Reading an antibody interface on ribosomal protein bS6

The target is the small ribosomal subunit protein bS6 from Actinomycetes: MSVSTAPRHYELLLILDPNLDERTVSPSIDTFLNVIRQGGGSVENVDIWGKRRLAFEIRKNPEGIYAVIKVTAASATVDELDRQLNLNESVLRTKITRTPEKIRVRRTRNSKK

The starting binder is an antibody Fv: VH: QVQLQESGPGLVKPSETLSLTCTVSGFSLTSGSLHWVRQAPGKGLEWLGVIYPSGSTYYNTPFTSRLTISVDTSKNQFSLKLSSVTAADTAVYYCARNEDNYLGHWGQGTLVTVSS VL: EIVLTQSPDFQSVTPKEKVTITCRASQSVIDFLHWYQQKPDQSPKLLIKHASELVSGIPSRFSGSGSGTDFTLTINSLEAEDAATYYCQQGLGQPLTFGQGTKLEIK

Backbone model:
């Protein structure tokens, strides 16, 4: 198994237009997540945090609807999802973070640098 | 070069209004947001509120009834007013510029003592 | 409100040793976690942004790691000038919050 093609755990933050109806946000996100499923990944969690004040305005919005999505997928699949999300006018920001694995074996990293 | 400098009276009587100015230079007032943070002597950092380039403000919950943050773009100045002060409002007051969710530039701070 | 809890509150340390400071968030802040250094009578100075990004001009002995709720600031070979109080800060949303601080002193 190549390291570059191995599934990784990702956390994706979406910040969405604050004027969206919160009841329709989850179905719309789920439609985008088909990119993950079609790429052979899995969606572990979708957590919609609701409308929050932003630390920095985005496109003159001082608020946004936050959603946090946890997936297991190859990096290329997550990149494609990110690309498609950023084309949507209602998506103010995306941020991808690779989640540290809880039982990561240190055999591949020397802990004594 | 980004610079921020707080100024105002160092002594304020209880029940009066604390009034501070943050004079800025080296960045566009149309980008980023300006925050006020305070630190009581020997204590940690406490976020007070923000003013956005749009003029919108948001204040931390304990201060919503007493705090006003404003800007005068012709003078490159931001202002903080905190009404009805008590000894608990004694602190060093900082202004700081938000740069993508973090406070990248800070003023030197100004101590305000609330005392009879 | 997102509460940030630092550990330890205080540490007396020997120069050239490795120092580790942790910050735990009450809910995920993803990587919107930043570290500041504050020396006596000075304003806070940004060291690390977005969990692990070293700010330009900050010595490479400083590093950060973590994501979600658990974060670590590491000073790999402590120097005397690193005696200061260190704060984590989340920038995910309003209100912005800081950890209670970790004071480092030199033995």
């Amino acid at each position: 198994m190549s390291v570059s093609t191995a599934p990784r755990h990702y956390e994706l933050l979406l910040i969405l237009d604050p004027n969206l109806d919160e009841r329709t946000v989850s179905p719309s996100i789920d439609t985008f997540l088909n990119v993950i499923r079609q790429g052979g990944g899995s969606v572990e969690n979708v957590d919609i945090w609701g409308k929050r004040r932003l630390a920095f305005e985005i496109r003159k919005n001082p608020e946004g609807i936050y959603a946090v999505i946890k997936v297991t997928a190859a990096s290329a699949t997550v990149d494609e999802l990110d690309r498609q999300l950023n084309l949507n006018e209602s998506v103010l920001r995306t941020k991808i973070t690779r989640t540290p694995e809880k039982i990561r074996v240190r055999r591949t990293r020397n802990s004594k640098k | 070069q980004v610079q921020l400098q707080e100024s105002g009276p160092g002594l304020v009587k209880p029940s009066e209004t604390l009034s501070l100015t943050c004079t800025v230079s080296g960045f566009s007032l149309t980008s980023g947001s300006l925050h006020w943070v305070r630190q009581a002597p020997g204590k940690g950092l406490e976020w007070l509120g923000v003013i956005y380039p749009s003029g919108s403000t948001y204040y931390n919950t304990p201060f919503t009834s007493r705090l006003t943050i404003s800007v005068d773009t012709s003078k490159n100045q931001f202002s903080l007013k905190l009404s009805s002060v008590t000894a608990a409002d004694t602190a060093v007051y900082y202004c700081a510029r938000n740069e993508d969710n973090y406070l990248g530039h800070w003023g030197q701070g100004t101590l305000v003592t609330v005392s009879s | 409100e997102i509460v940030l809890t630092q550990s330890p509150d205080f540490q007396s340390v020997t120069p050239k040793e490795k120092v580790t400071i942790t910050c735990r968030a009450s809910q995920s802040v993803i990587d919107f976690l930043h570290w500041y250094q504050q020396k006596p009578d000075q304003s806070p100075k940004l060291l690390i942004k977005h969990a692990s990004e070293l700010v330009s001009g900050i010595p490479s002995r400083f590093s950060g790691s973590g994501s979600g709720t658990d974060f670590t600031l590491t000073i790999n070979s402590l120097e005397a000038e690193d005696a200061a109080t260190y704060y984590c800060q989340q920038g995910l949303g309003q209100p912005l919050t800081f950890g209670q601080g970790t004071k480092l002193e030199i033995k």

The site spans a stretch of the target's β-sheet and an adjoining loop. The strands present Leu13, Trp49, Tyr66 and Val68 among charged residues such as Arg53, Arg93 and Lys95, while the loop carries Ala55, Phe56 and Glu57.

Binder residues are marked HC (heavy chain) or LC (light chain) and numbered sequentially along each chain. All structures and binding effects here are computed rather than measured, and may be mistaken.

How does HC Tyr58Leu alter the way the binder recognises the target? Predicted recognition worsens. This CDR-H2 change trades an aromatic ring for a smaller, branched side chain, but neither version can be placed reliably on the target, so contacts cannot explain the loss. The starting design stays.

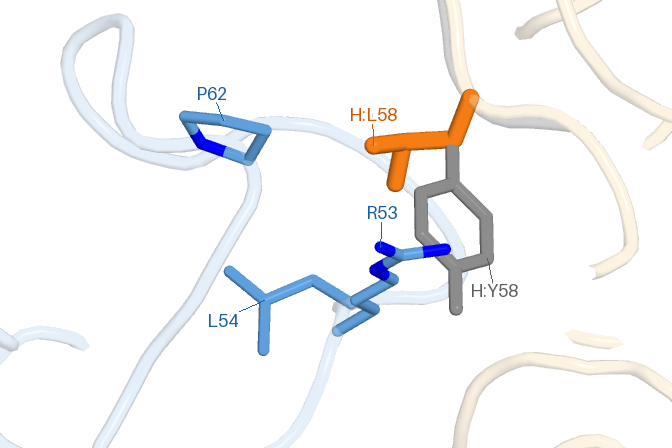
HC Tyr58Leu, with the old binder laid onto the new pose, the old side chain gray, the new one orange and target Arg53, Leu54 and Pro62 blue. Dashes in these pictures mark polar contacts in a single prediction; some don't hold up in repeat predictions, and the text doesn't count them.

Would HC Asn98His be preferred over the starting design for engaging the target? No, the starting design is predicted to bind better. Histidine brings a bulkier ring into CDR-H3, but the binding arrangement remains too uncertain to say why it does harm.

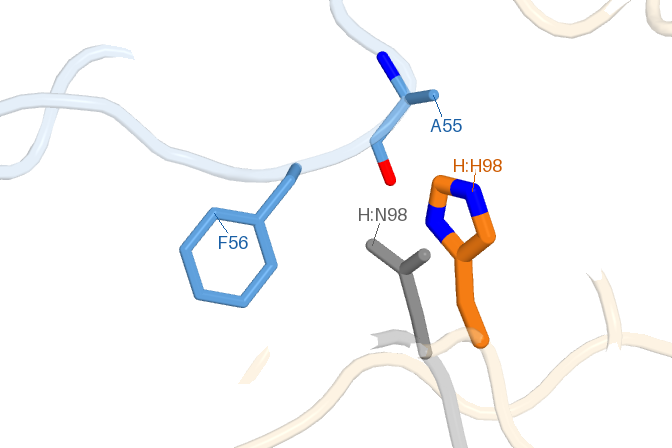
HC Asn98His with target Ala55 and Phe56.

Is the LC Gly93Met mutant predicted to be the better binder? Yes, by a wide margin. The complex now has a well-defined arrangement, with the CDR-L3 methionine lying against target Trp49, Arg52 and Tyr66. A flexible, nonpolar side chain probably covers aromatic surface that glycine cannot reach. This becomes the best design so far.

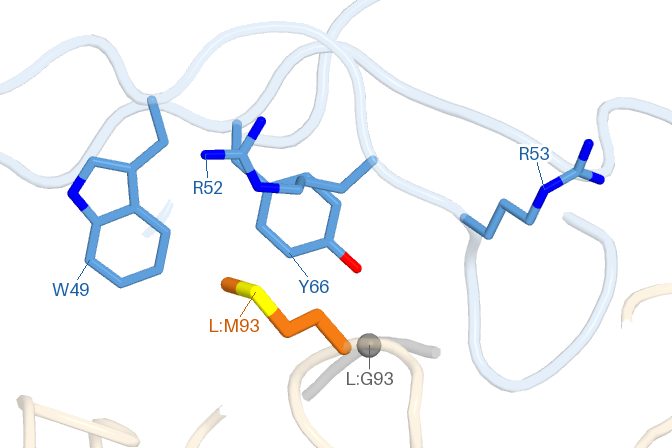
LC Gly93Met with target Trp49, Arg52, Arg53 and Tyr66.

How would you describe the impact of adding LC Gln94Leu? Strongly positive, according to the prediction. Both residues touch target Arg53 and Leu54 and form a backbone-to-backbone hydrogen bond with Arg53. Leucine gives up glutamine's hydrogen bond to the target's Leu54 backbone but also reaches Ala55. HC Ser33 and HC Ser54 lose hydrogen bonds too, so nonpolar fit seems to outweigh these polar links. The change is kept.

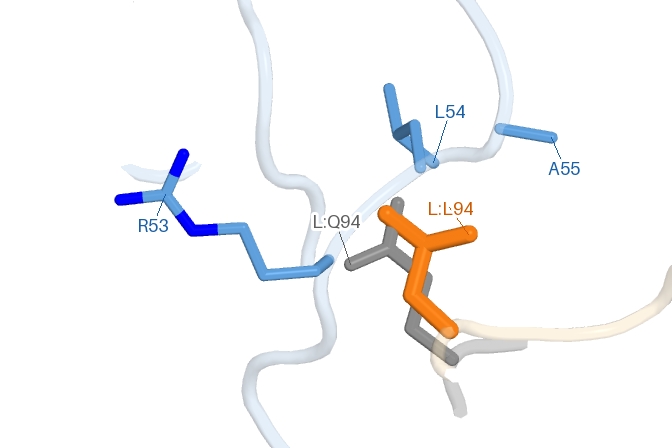
LC Gln94Leu with target Arg53, Leu54 and Ala55.

Does HC Ser33Phe enhance binding? No, it reduces predicted binding. The CDR-H1 serine touches target Phe56, and phenylalanine extends that contact to Glu57. Although HC Asn101 gains contact with the same loop, HC Pro53 and HC Asp100 lose theirs, and HC His35 loses its hydrogen bond to the target's Ala55 backbone. The ring may crowd its neighbours, and serine stays.

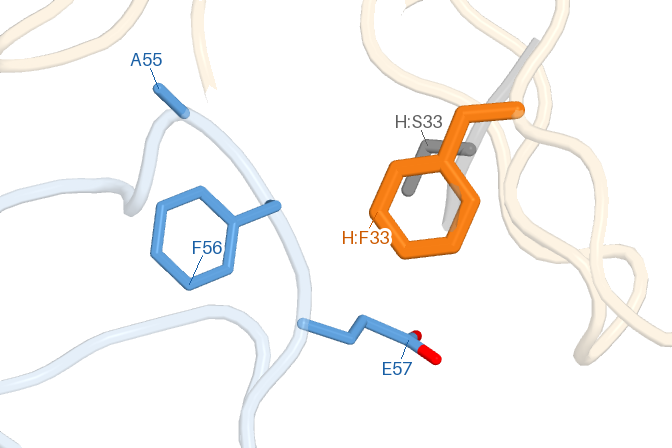
HC Ser33Phe with target Ala55, Phe56 and Glu57.

What does HC Asn101Thr do to recognition? Modelled recognition improves. The CDR-H3 asparagine only grazes target Ala55, Phe56 and Arg93, whereas threonine settles against Ala55 and Phe56, perhaps helped by its methyl group. Elsewhere, CDR-L1 gains contact with target Lys95 and Thr97, while HC Ser33 leaves target Phe56 and HC His35 loses its hydrogen bond. Threonine is carried forward.

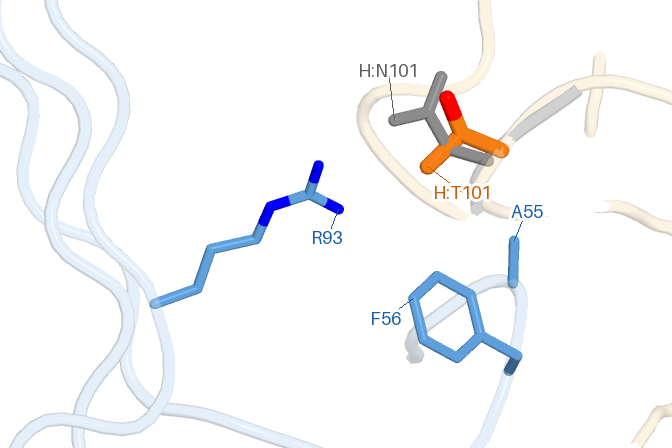
HC Asn101Thr with target Ala55, Phe56 and Arg93.

Would LC Leu92Pro be preferred over the best design so far? No, it is predicted to bind far worse. The CDR-L3 leucine nestles against target Leu13, Trp49 and Tyr66. Proline preserves the backbone hydrogen bond to target Tyr66 but loses the packing, and CDR-L1 slips from target Thr97. Uncovering this hydrophobic patch is the likely cost, so leucine remains.

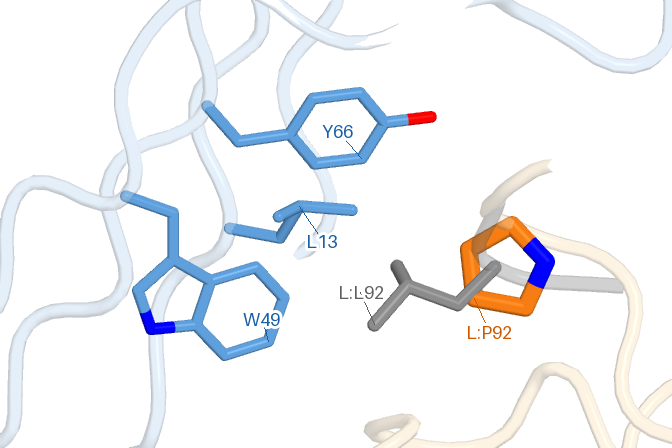
LC Leu92Pro with target Leu13, Trp49 and Tyr66.

Is the LC Ile30Phe mutant expected to be the better binder? Yes, it is predicted better. The CDR-L1 isoleucine contacts target Glu11, Leu13, Val68, Lys95 and Thr97. Phenylalanine keeps these and adds target Leu12, suggesting that a broad ring covers the sheet more fully. LC Ser67 takes over from LC Asp31 at target Thr97, and the HC His35 hydrogen bond returns. This is now the best design so far.

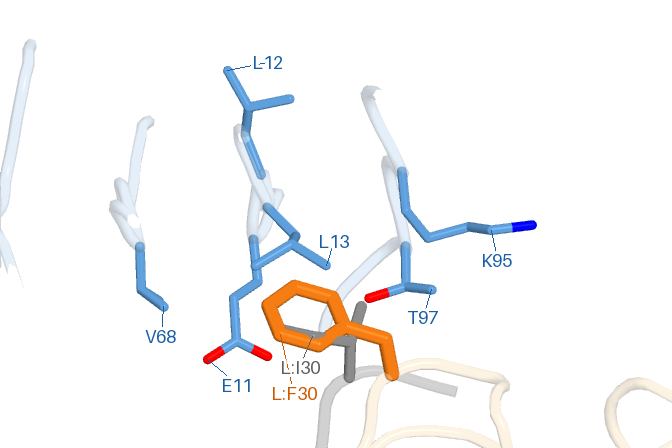
LC Ile30Phe with target Glu11, Leu12, Leu13, Val68, Lys95 and Thr97.

What is the impact of HC Asn98Gly on binding? The computed effect is negligible. Asparagine only brushes target Ala55 and Phe56, and glycine makes no lasting contact. HC His35 and HC Pro53 also lose their links to the target loop. The side chain appears dispensable, although the earlier histidine result suggests that extra bulk may be unwelcome. Asparagine stays.

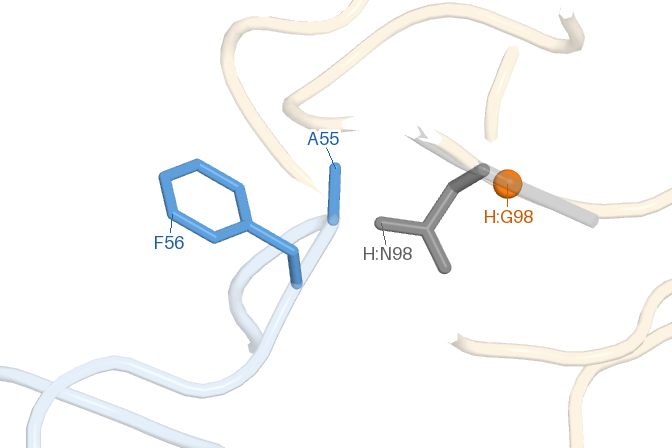
HC Asn98Gly with target Ala55 and Phe56.

Does HC Asp100Tyr strengthen binding? No, predicted binding is essentially unaltered. The CDR-H3 aspartate touches target Phe56 and forms a salt bridge with Arg93. Tyrosine rests against both and hydrogen-bonds to the arginine, while HC His35, HC Pro53 and LC Phe32 lose contacts. The gains and losses may cancel, and the change is not kept.

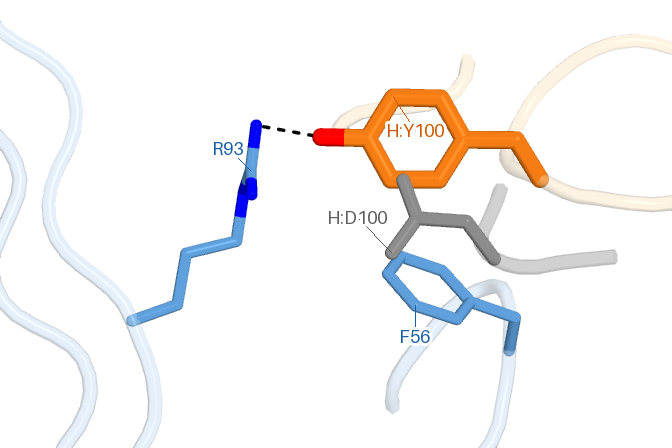
HC Asp100Tyr with target Phe56 and Arg93.

How does HC Asp100Asn alter recognition? Predicted recognition is about the same. The neutral amide loses the salt bridge and only skims target Phe56 and Arg93, while HC Asn98 replaces HC His35 in bonding to the target's Ala55 backbone. Together with the tyrosine mutant, this suggests that the charge is not essential. Aspartate remains.

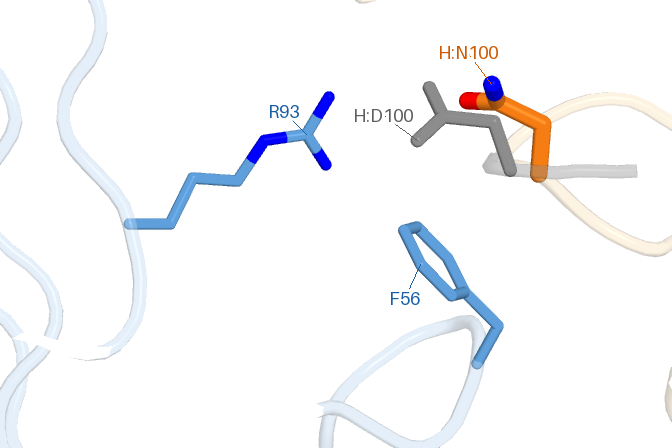
HC Asp100Asn with target Phe56 and Arg93.

Would LC Leu92Trp be preferred for engaging the target? No, the best design so far is predicted to bind far better. Tryptophan retains leucine's contacts and adds target Val68. However, LC Phe30 loses target Lys95, LC Ser67 loses target Thr97, and the HC His35 hydrogen bond disappears. The large ring may displace its neighbours. With proline also faring badly, the position seems to need a particular size and shape.

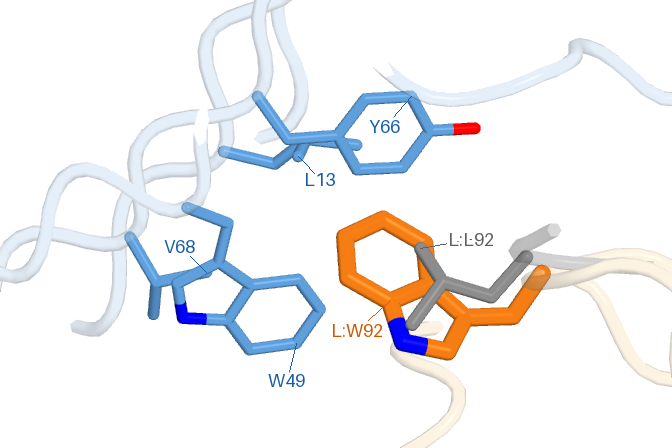
LC Leu92Trp with target Leu13, Trp49, Tyr66 and Val68.

Is the HC Ser56Asp mutant predicted to bind better? No, it comes out comparable. The CDR-H2 serine scarcely reaches target Arg53, whereas aspartate forms a salt bridge with it. The cost of stripping water from the charges may offset their attraction. Serine is retained.

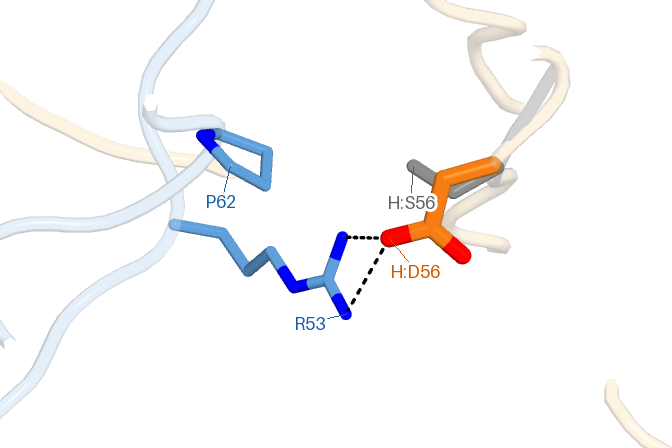
HC Ser56Asp with target Arg53 and Pro62.

How would you describe the impact of HC Tyr52Trp? It is predicted to be negative. The CDR-H2 tyrosine hydrogen-bonds to the target's Leu54 backbone and lies against Phe56, Glu57 and Pro62. Tryptophan keeps all this and adds packing against target Arg53 and Leu54. But HC Thr101 loses target Ala55, LC Met93 loses target Arg52, and the bond to the target's Ala55 backbone passes from HC His35 to HC Ser33. The larger ring probably unsettles the surrounding fit, so tyrosine stays.

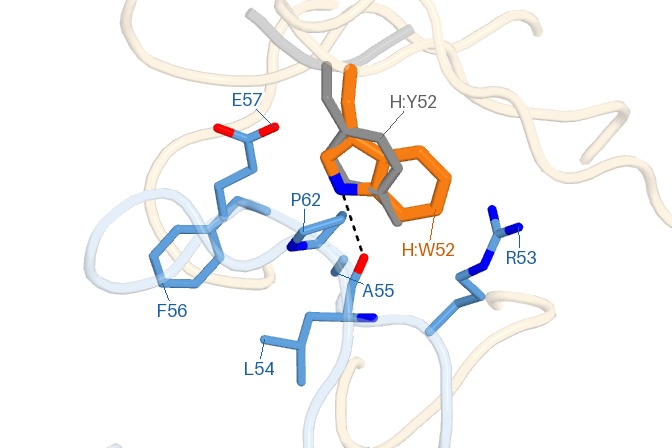
HC Tyr52Trp with target Arg53, Leu54, Ala55, Phe56, Glu57 and Pro62.

Does LC Phe32Met enhance binding? No, modelled binding is much the same. The CDR-L1 phenylalanine touches target Leu13, Arg93 and Lys95, and methionine keeps only the lysine. LC Met93 also loses target Tyr66, and LC Leu94 loses its backbone bond to target Arg53. The contacts do not explain why this costs so little. The change is not adopted.

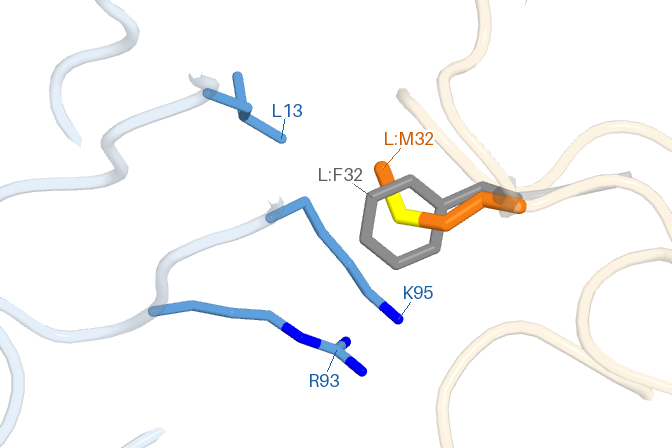
LC Phe32Met with target Leu13, Arg93 and Lys95.

The best design overall combines LC Ile30Phe/Gly93Met/Gln94Leu with HC Asn101Thr and is predicted to bind far better than the start: VH: QVQLQESGPGLVKPSETLSLTCTVSGFSLTSGSLHWVRQAPGKGLEWLGVIYPSGSTYYNTPFTSRLTISVDTSKNQFSLKLSSVTAADTAVYYCARNEDTYLGHWGQGTLVTVSS VL: EIVLTQSPDFQSVTPKEKVTITCRASQSVFDFLHWYQQKPDQSPKLLIKHASELVSGIPSRFSGSGSGTDFTLTINSLEAEDAATYYCQQGLMLPLTFGQGTKLEIK

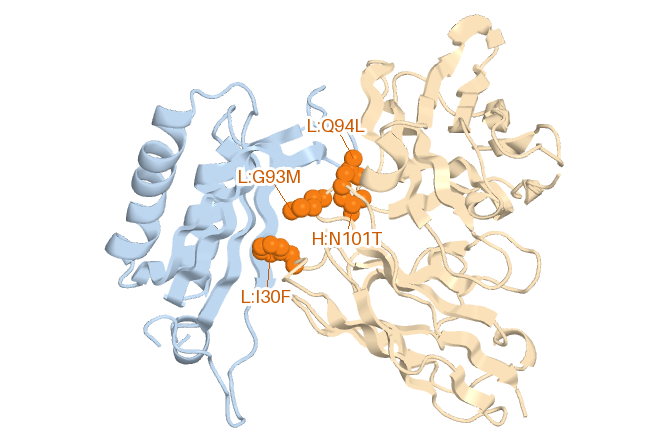
The final complex, with the target pale blue, the binder pale orange and the side chains that differ from the start as orange spheres.

Against this target, the predictions favor well-fitted nonpolar side chains, above all in CDR-L3. They support leucine at LC 92 against target Leu13, Trp49 and Tyr66, methionine at LC 93 beside the same aromatic rings, and leucine at LC 94 along target Arg53 to Ala55. Phenylalanine at LC 30 extends coverage across the sheet. Around the target's Phe56 loop, they favor a compact threonine at HC 101, tyrosine at HC 52 and a small residue at HC 33. HC Tyr58, which meets target Arg53 in the final complex, also looks worth keeping.

Salt bridges from HC 56 or HC 100 bring little predicted benefit. The changes to avoid are proline or tryptophan at LC 92 and added bulk at HC 33, HC 52 and possibly HC 98. In these models, a larger side chain is favored when it extends coverage while largely preserving the fit of its neighbours.